# Antibody variants against an SCP2 domain-containing protein

The target is an SCP2 domain-containing protein from *Heyndrickxia*.

Target sequence: MDSFFERLIQELDNRKHLNALFPNRPIMIKFVCDKEEWGLYISKNSCSIMKKDIGESNLEIHASKPILCHLLNGHIRLSQLVKNNELTLYGSYRLSLLLESILWLSKDYQIA

Starting antibody Fv, numbered sequentially along each chain: VH: QITLKESGPTLVKPTQTLTLTCTVSGFSSTLPHDHWIRQPPGKALEWLGVILFTGNTHYNAAFMSRLTITKDNSKNQVVLTMNNMDPVDTATYYCARELVNEGYLPYWGQGTLVTVSS VL: DIQMTQSPSSLSASVGDRVTITCKASQDIQFLLAWYQQKPGKAPKLLIYDADARETGVPDRFSGSGYGTDFTFTISSLQPEDIATYFCQQDYSIPFTFGQGTKLEIK

Predicted structure:
Amino acid sequence: MDSFFERLIQELDNRKHLNALFPNRPIMIKFVCDKEEWGLYISKNSCSIMKKDIGESNLEIHASKPILCHLLNGHIRLSQLVKNNELTLYGSYRLSLLLESILWLSKDYQIA
Amino acid sequence: QITLKESGPTLVKPTQTLTLTCTVSGFSSTLPHDHWIRQPPGKALEWLGVILFTGNTHYNAAFMSRLTITKDNSKNQVVLTMNNMDPVDTATYYCARELVNEGYLPYWGQGTLVTVSS
Amino acid sequence: DIQMTQSPSSLSASVGDRVTITCKASQDIQFLLAWYQQKPGKAPKLLIYDADARETGVPDRFSGSGYGTDFTFTISSLQPEDIATYFCQQDYSIPFTFGQGTKLEIK
Repeated sequence: MDSFFERLIQELDNRKHLNALFPNRPIMIKFVCDKEEWGLYISKNSCSIMKKDIGESNLEIHASKPILCHLLNGHIRLSQLVKNNELTLYGSYRLSLLLESILWLSKDYQIA
Repeated sequence: QITLKESGPTLVKPTQTLTLTCTVSGFSSTLPHDHWIRQPPGKALEWLGVILFTGNTHYNAAFMSRLTITKDNSKNQVVLTMNNMDPVDTATYYCARELVNEGYLPYWGQGTLVTVSS
Repeated sequence: DIQMTQSPSSLSASVGDRVTITCKASQDIQFLLAWYQQKPGKAPKLLIYDADARETGVPDRFSGSGYGTDFTFTISSLQPEDIATYFCQQDYSIPFTFGQGTKLEIK
């Protein structure tokens, strides 16, 4: 999972025009798989991954490792995974739409 | 410079279907979510639904059995269709646009009053 | 559905007064609350988003605060052009819901 999050951050760093989608207010999105947690911290001009001391989150996502990998690669939309009961969301619906858009627009466009 | 304008009939009879078109101009983004909201005279705004930039729709459960939102990106138009109109559906209908990183609504049309009476 | 309860329902104040309007959500909506101004016959105008952020072009006298369930909207020094109805909106979950509004008048 660490490598998938590292790749996501690298893709977002390579696509700075997507920062226009980032909220003005800092947010924390927590991903939970088995016993592990990752925090995606997003602010207007940056994003980063946290593995420790994640704390409170605005949105929390629970899924299996294969499902999280598909999500993080942008291959399957977040809303579709929720509809199929393959992923559980806790927290803000609005922020789930934001995350879906970021992940969809950052998908493996560079892997050609 | 973003403008939205609702167009369609201002008077419909009970049981008829309402079709309203929202035409958007001045936008350069392809990532918008487009909402329909109504305001009955003297009452609070009621959110009807949204069509996402992906084409997916979400509706207020109170209206979803008779409500359809579609879009034509080539014409920058968003269409509301609402079946089986009733006098309680008399309201000013607004379209509104947000960018994908927003949930609040910075861009509103002027609104169009739709009266439902026999 | 998340109910948004506004108070007061109407308010009269003098030019220069500090005006405060509150909005209470029926459940935790974090910071996901907006404030709108609506003048008669016009569409709503966004003033505040994410509880405390001013929309571009909105004067400094307008501000918001709150987190969770209790939110406050303030006009620091009322101006004649501020006569309108003000309401909150949560964008935490669908259906998005609005307060009933506060009608503001000048004495």

All structures here are predicted, and the binding outcomes are computed from their interfaces rather than measured.

## Light-chain F31D

Light-chain Phe31, in CDR-L1, rests against target Arg25 and Ile27. What happens when it becomes aspartate?

The variant ranks lower than the starting design, which remains the template, the best design so far on which each trial builds. Asp31 cannot be placed reliably. Losing the ring's nonpolar surface probably costs more than a negative charge near arginine can repay.

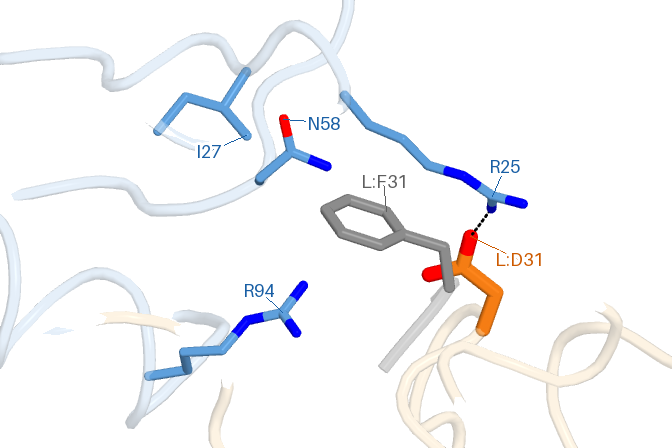
Light-chain F31D, with the old side chain in gray, the new one in orange, and target Arg25, Ile27, Asn58 and Arg94 in blue. Dashes in these pictures mark polar contacts in a single prediction; the description keeps to bonds found in a majority of the models.

## Heavy-chain H58L

In CDR-H2, heavy-chain His58 touches target Tyr93 and hydrogen-bonds to it. How does leucine compare?

The ranking is about the same, so the template keeps histidine. Leu58 still lies against Tyr93 but forms no hydrogen bond, suggesting that histidine's bond adds little.

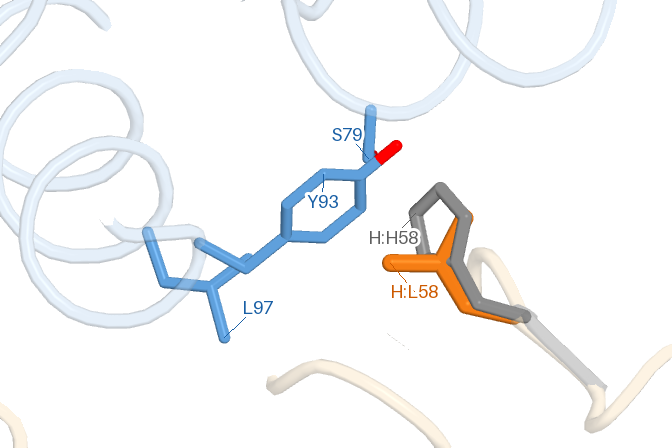
Heavy-chain H58L near target Ser79, Tyr93 and Leu97, with the old binder overlaid on the new pose.

## Light-chain Q30L

Light-chain Gln30, in CDR-L1, sits against target Asn58 and hydrogen-bonds to its backbone and side chain. What does leucine do here?

The predicted effect is negative, and glutamine stays. The pose is too uncertain to assign new contacts, but leucine's side chain cannot form hydrogen bonds, a likely drawback beside a polar partner.

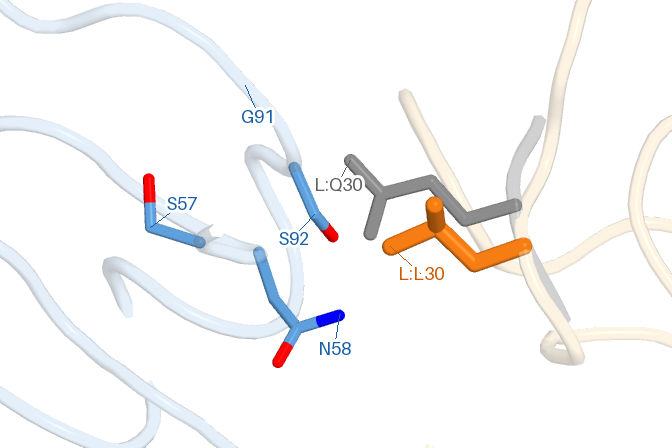
Light-chain Q30L with target Ser57, Asn58, Gly91 and Ser92.

## Light-chain Y92F

Light-chain Tyr92, in CDR-L3, covers target Gly91 and Ser92 and makes a backbone-to-backbone hydrogen bond with target Tyr93. Does removing its hydroxyl matter?

The predicted effect is neutral, and the template is unchanged. Phe92 preserves these contacts, while light-chain Phe96 comes to touch Tyr93. The ring and backbone appear to do the work.

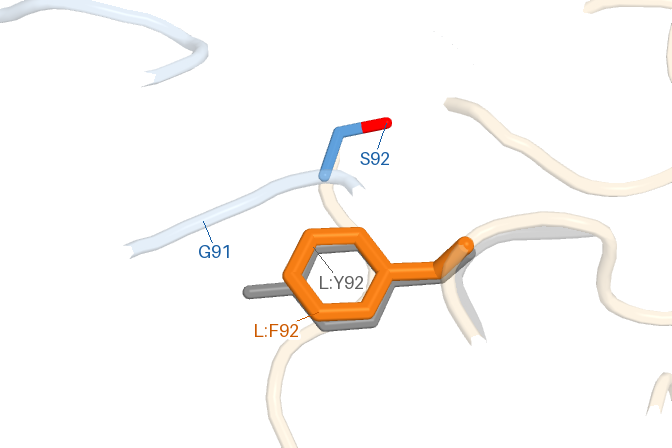
Light-chain Y92F beside target Gly91 and Ser92.

## Heavy-chain N56D

Heavy-chain Asn56, in CDR-H2, leans on target Arg77 and shares a hydrogen bond with it. What follows from a substitution to aspartate?

The variant is predicted to bind far more tightly and becomes the template. Asp56 forms a salt bridge with Arg77 and a hydrogen bond to target Ser79. Heavy-chain Thr54 also meets Arg77, and light-chain Phe96 meets target Tyr93. Aspartate adds a complementary charge with little change in shape, which probably outweighs its closeness to the target's negatively charged Glu100.

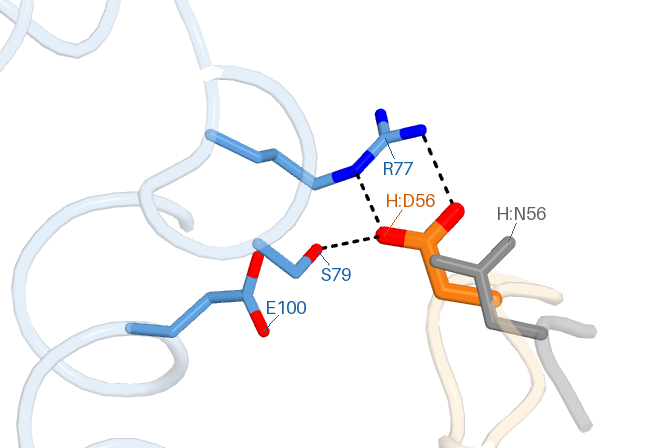
Heavy-chain N56D with target Arg77, Ser79 and Glu100.

## Light-chain Y92F on the Asp56 template

Light-chain Tyr92 still lies over target Gly91 and Ser92, its backbone bonded to that of target Tyr93. How does phenylalanine fare on this template?

The rank again hardly moves, and tyrosine stays. Phe92 keeps those contacts and adds a backbone hydrogen bond with target Arg94. Heavy-chain Asn101 trades a hydrogen bond to the target's Ala20 backbone for one to Ser101 and touches Leu98, while light-chain Phe96 leaves Tyr93. These shifts may simply offset one another.

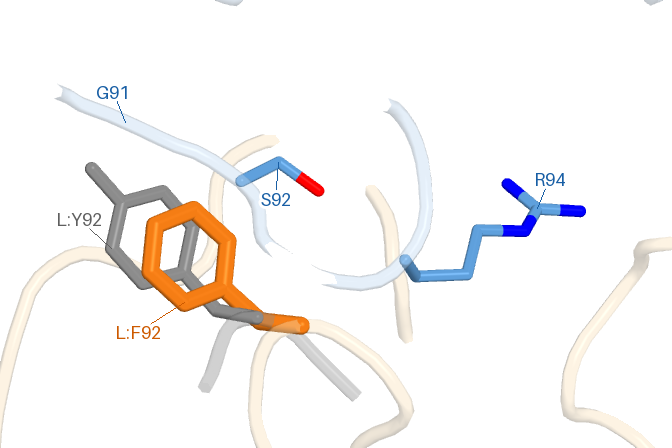
Light-chain Y92F with target Gly91, Ser92 and Arg94.

## Light-chain Q30T

Light-chain Gln30 continues to touch and hydrogen-bond to target Asn58. What if threonine, also polar, takes its place?

This variant ranks far lower and is set aside. Thr30 makes no consistent contact with the target. Heavy-chain Thr54 loses target Arg77, although heavy-chain His58 and Val100 pick up target Leu97 and Leu98, respectively. Threonine is probably too short to reach Asn58.

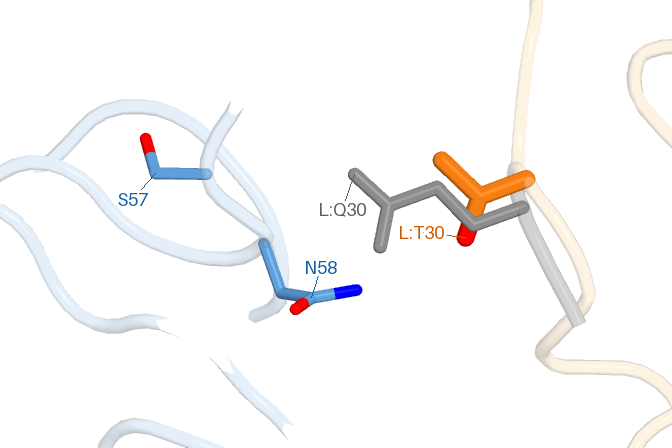
Light-chain Q30T with target Ser57 and Asn58.

## Light-chain Q30H

How does histidine do in place of light-chain Gln30, the hydrogen-bond partner of target Asn58?

The design is predicted to bind more weakly, so Gln30 remains. His30 retains both the packing and the hydrogen bond, so local contacts do not explain the drop. In the heavy chain, Phe53 loses target Ser101 and Asn101 loses target Ala20 and Leu21, while Asn101 gains target Leu98 and the Thr57 backbone bonds to target Lys83. Glutamine's combination of reach, flexibility and polarity may be what each replacement lacks.

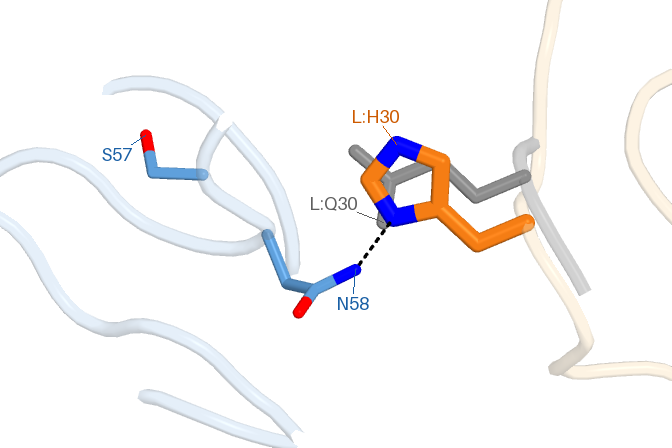
Light-chain Q30H beside target Ser57 and Asn58.

## Light-chain L32F

Light-chain Leu32, in CDR-L1, only grazes target Ser92 and Arg94. What comes of putting phenylalanine there?

The predicted effect is positive, and the substitution joins the template. Phe32 nestles against target Ser92, Arg94 and Leu95. The heavy-chain Thr57 backbone gains a hydrogen bond to target Lys83, while heavy-chain Phe53 loses target Leu105. The ring seems to fit well, though the added packing need not be the cause of the gain.

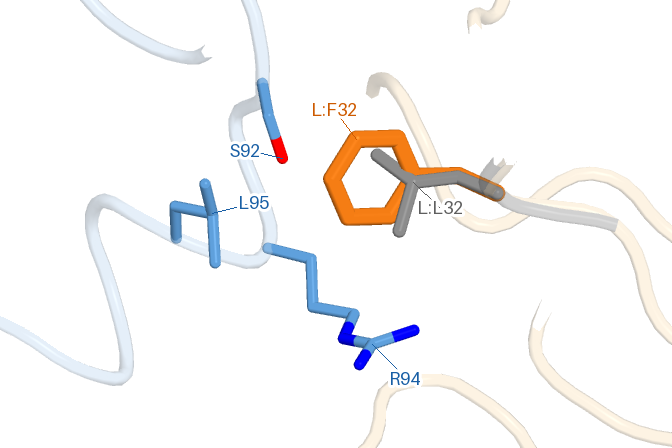
Light-chain L32F with target Ser92, Arg94 and Leu95.

## Light-chain F32S

With light-chain Phe32 now against target Ser92, Arg94 and Leu95, what does a small, polar serine change?

It ranks about level with the template, which keeps Phe32. Ser32 merely brushes Ser92, and the heavy-chain Glu102 backbone loses its hydrogen bond to Arg94. However, heavy-chain Thr30 reaches target Leu21, light-chain Gln30 bonds to the target Ser57 backbone, and light-chain Tyr67 bonds to target Glu56. These gains may compensate, or leucine may simply suit this site less well than either replacement.

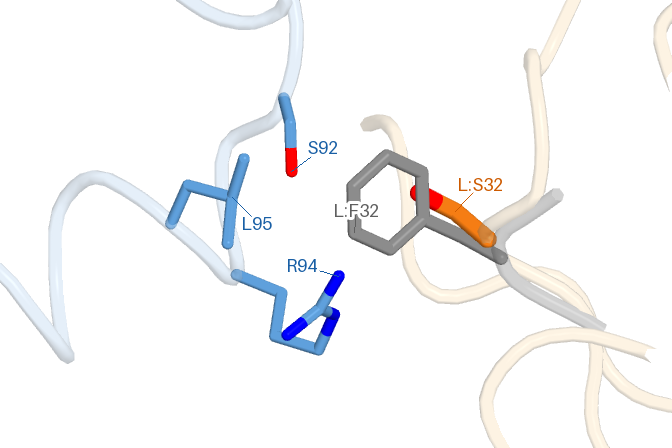
Light-chain F32S with target Ser92, Arg94 and Leu95.

## Light-chain F96Y

Light-chain Phe96, in CDR-L3, contacts target Tyr93. Does adding a hydroxyl make a difference?

Predicted binding is essentially unchanged, and phenylalanine is retained. Tyr96 makes the same contact, and its hydroxyl apparently finds no partner on the target.

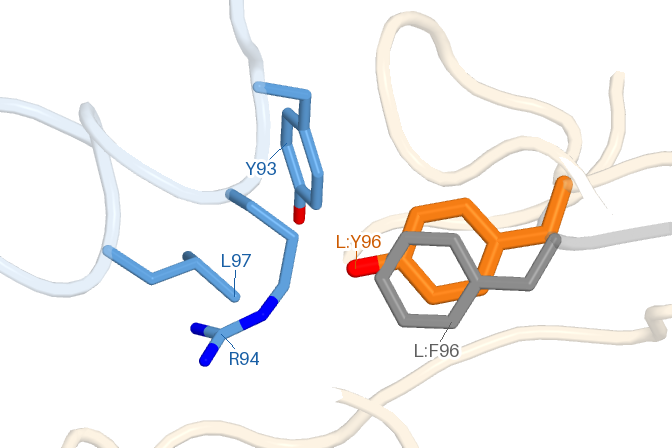
Light-chain F96Y near target Tyr93, Arg94 and Leu97.

## Heavy-chain E102A

Heavy-chain Glu102, in CDR-H3, hydrogen-bonds through its backbone to target Arg94. What happens when it is trimmed to alanine?

The trial is roughly a tie, leaving the template as it is. Ala102 lacks that bond and only skims target Arg94 and Leu97. Neither the bond nor the charge seems to contribute much.

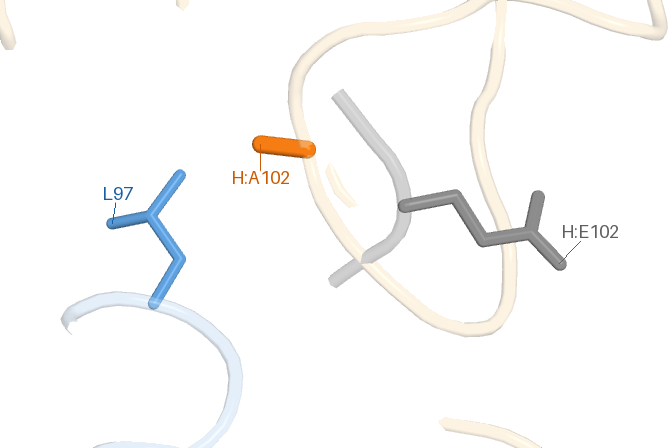
Heavy-chain E102A near target Leu97, with the old binder overlaid on the new pose.

## Heavy-chain H58D

Heavy-chain His58 still rests on target Tyr93 and hydrogen-bonds to it. Where does aspartate rank?

It ranks higher and is carried forward. Asp58 keeps both interactions, and heavy-chain Phe53 gains contact with target Glu100. The contacts alone do not explain why aspartate helps where leucine makes no difference. Longer-range attraction to a basic target residue such as Lys83 is one possibility, although no salt bridge appears.

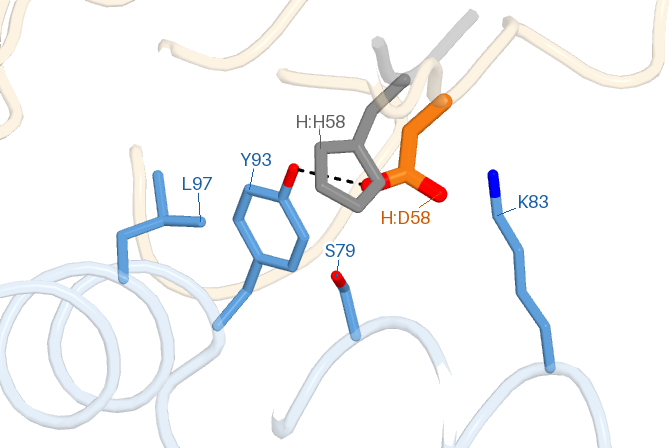
Heavy-chain H58D with target Ser79, Lys83, Tyr93 and Leu97.

## Heavy-chain Y104G

In CDR-H3, heavy-chain Tyr104 lies against target Arg94. What is the effect of replacing it with glycine?

Tighter binding is predicted, and this variant becomes the template. Gly104 itself has no lasting target contact. Heavy-chain Val100 shifts from target Leu21 to Leu98, heavy-chain Thr30 takes up Leu21, and light-chain Gln30 bonds to the target Ser57 backbone. Heavy-chain Leu31 and Phe53 lose target Ser101 and Glu100, respectively. Less bulk or a more flexible loop may let the surrounding interface settle more favorably.

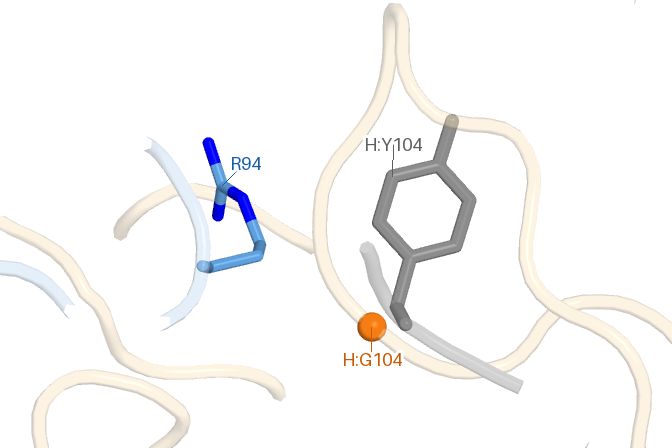
Heavy-chain Y104G beside target Arg94.

## Heavy-chain L31F

Heavy-chain Leu31, in CDR-H1, touches target Trp104 and Leu105. How does an aromatic ring suit this nonpolar patch?

There is little change in rank, so leucine stays. Phe31 contacts Leu105 but not Trp104, and heavy-chain Val100 regains target Leu21. Leucine apparently supplies enough nonpolar surface already.

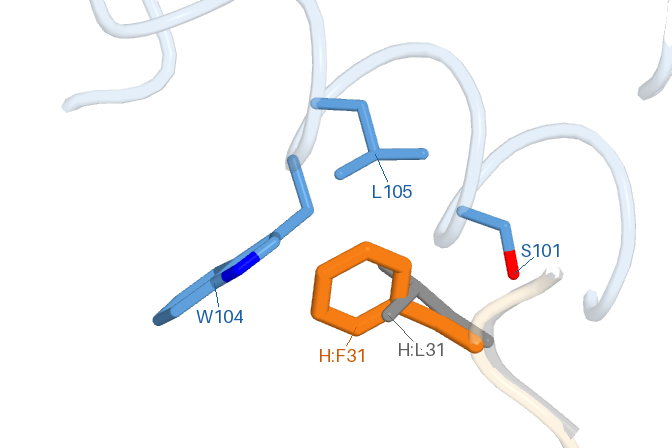
Heavy-chain L31F with target Ser101, Trp104 and Leu105.

## Heavy-chain N56D/H58D/Y104G with light-chain L32F

The best design in the series carries these substitutions. It ranks far higher than the starting design, and its interface is predicted with confidence.

Its sequence: VH: QITLKESGPTLVKPTQTLTLTCTVSGFSSTLPHDHWIRQPPGKALEWLGVILFTGDTDYNAAFMSRLTITKDNSKNQVVLTMNNMDPVDTATYYCARELVNEGGLPYWGQGTLVTVSS VL: DIQMTQSPSSLSASVGDRVTITCKASQDIQFFLAWYQQKPGKAPKLLIYDADARETGVPDRFSGSGYGTDFTFTISSLQPEDIATYFCQQDYSIPFTFGQGTKLEIK

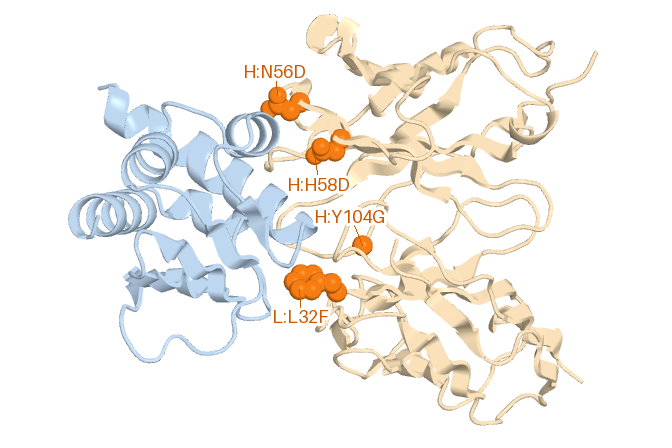
The whole final complex, with the target in pale blue, the binder in pale orange and side chains that differ from the start as orange spheres.

## What does this target want from a binder?

The predictions favor acidic side chains facing the target's arginines, most clearly heavy-chain Asp56 at Arg77. Light-chain Asp50 and Asp91 also form salt bridges with target Arg94, as does light-chain Asp52 with target Arg25, though no trial tests them. Beside target Tyr93, aspartate is favored at heavy-chain position 58.

In CDR-L1, the predictions favor glutamine at position 30 for hydrogen bonding to target Asn58, and phenylalanine at 31 against target Arg25. Leucine, histidine and especially threonine at 30 are best avoided, as is aspartate at 31: a nearby arginine does not always call for an acid. At light-chain position 32, phenylalanine outranks leucine, yet serine does about as well as phenylalanine. At heavy-chain position 104, glycine is favored over tyrosine despite giving up a direct contact.

Elsewhere the modelled interface is tolerant. Phenylalanine or tyrosine serves at light-chain positions 92 and 96, around target Gly91 to Tyr93, and leucine or phenylalanine serves at heavy-chain position 31, against target Leu105.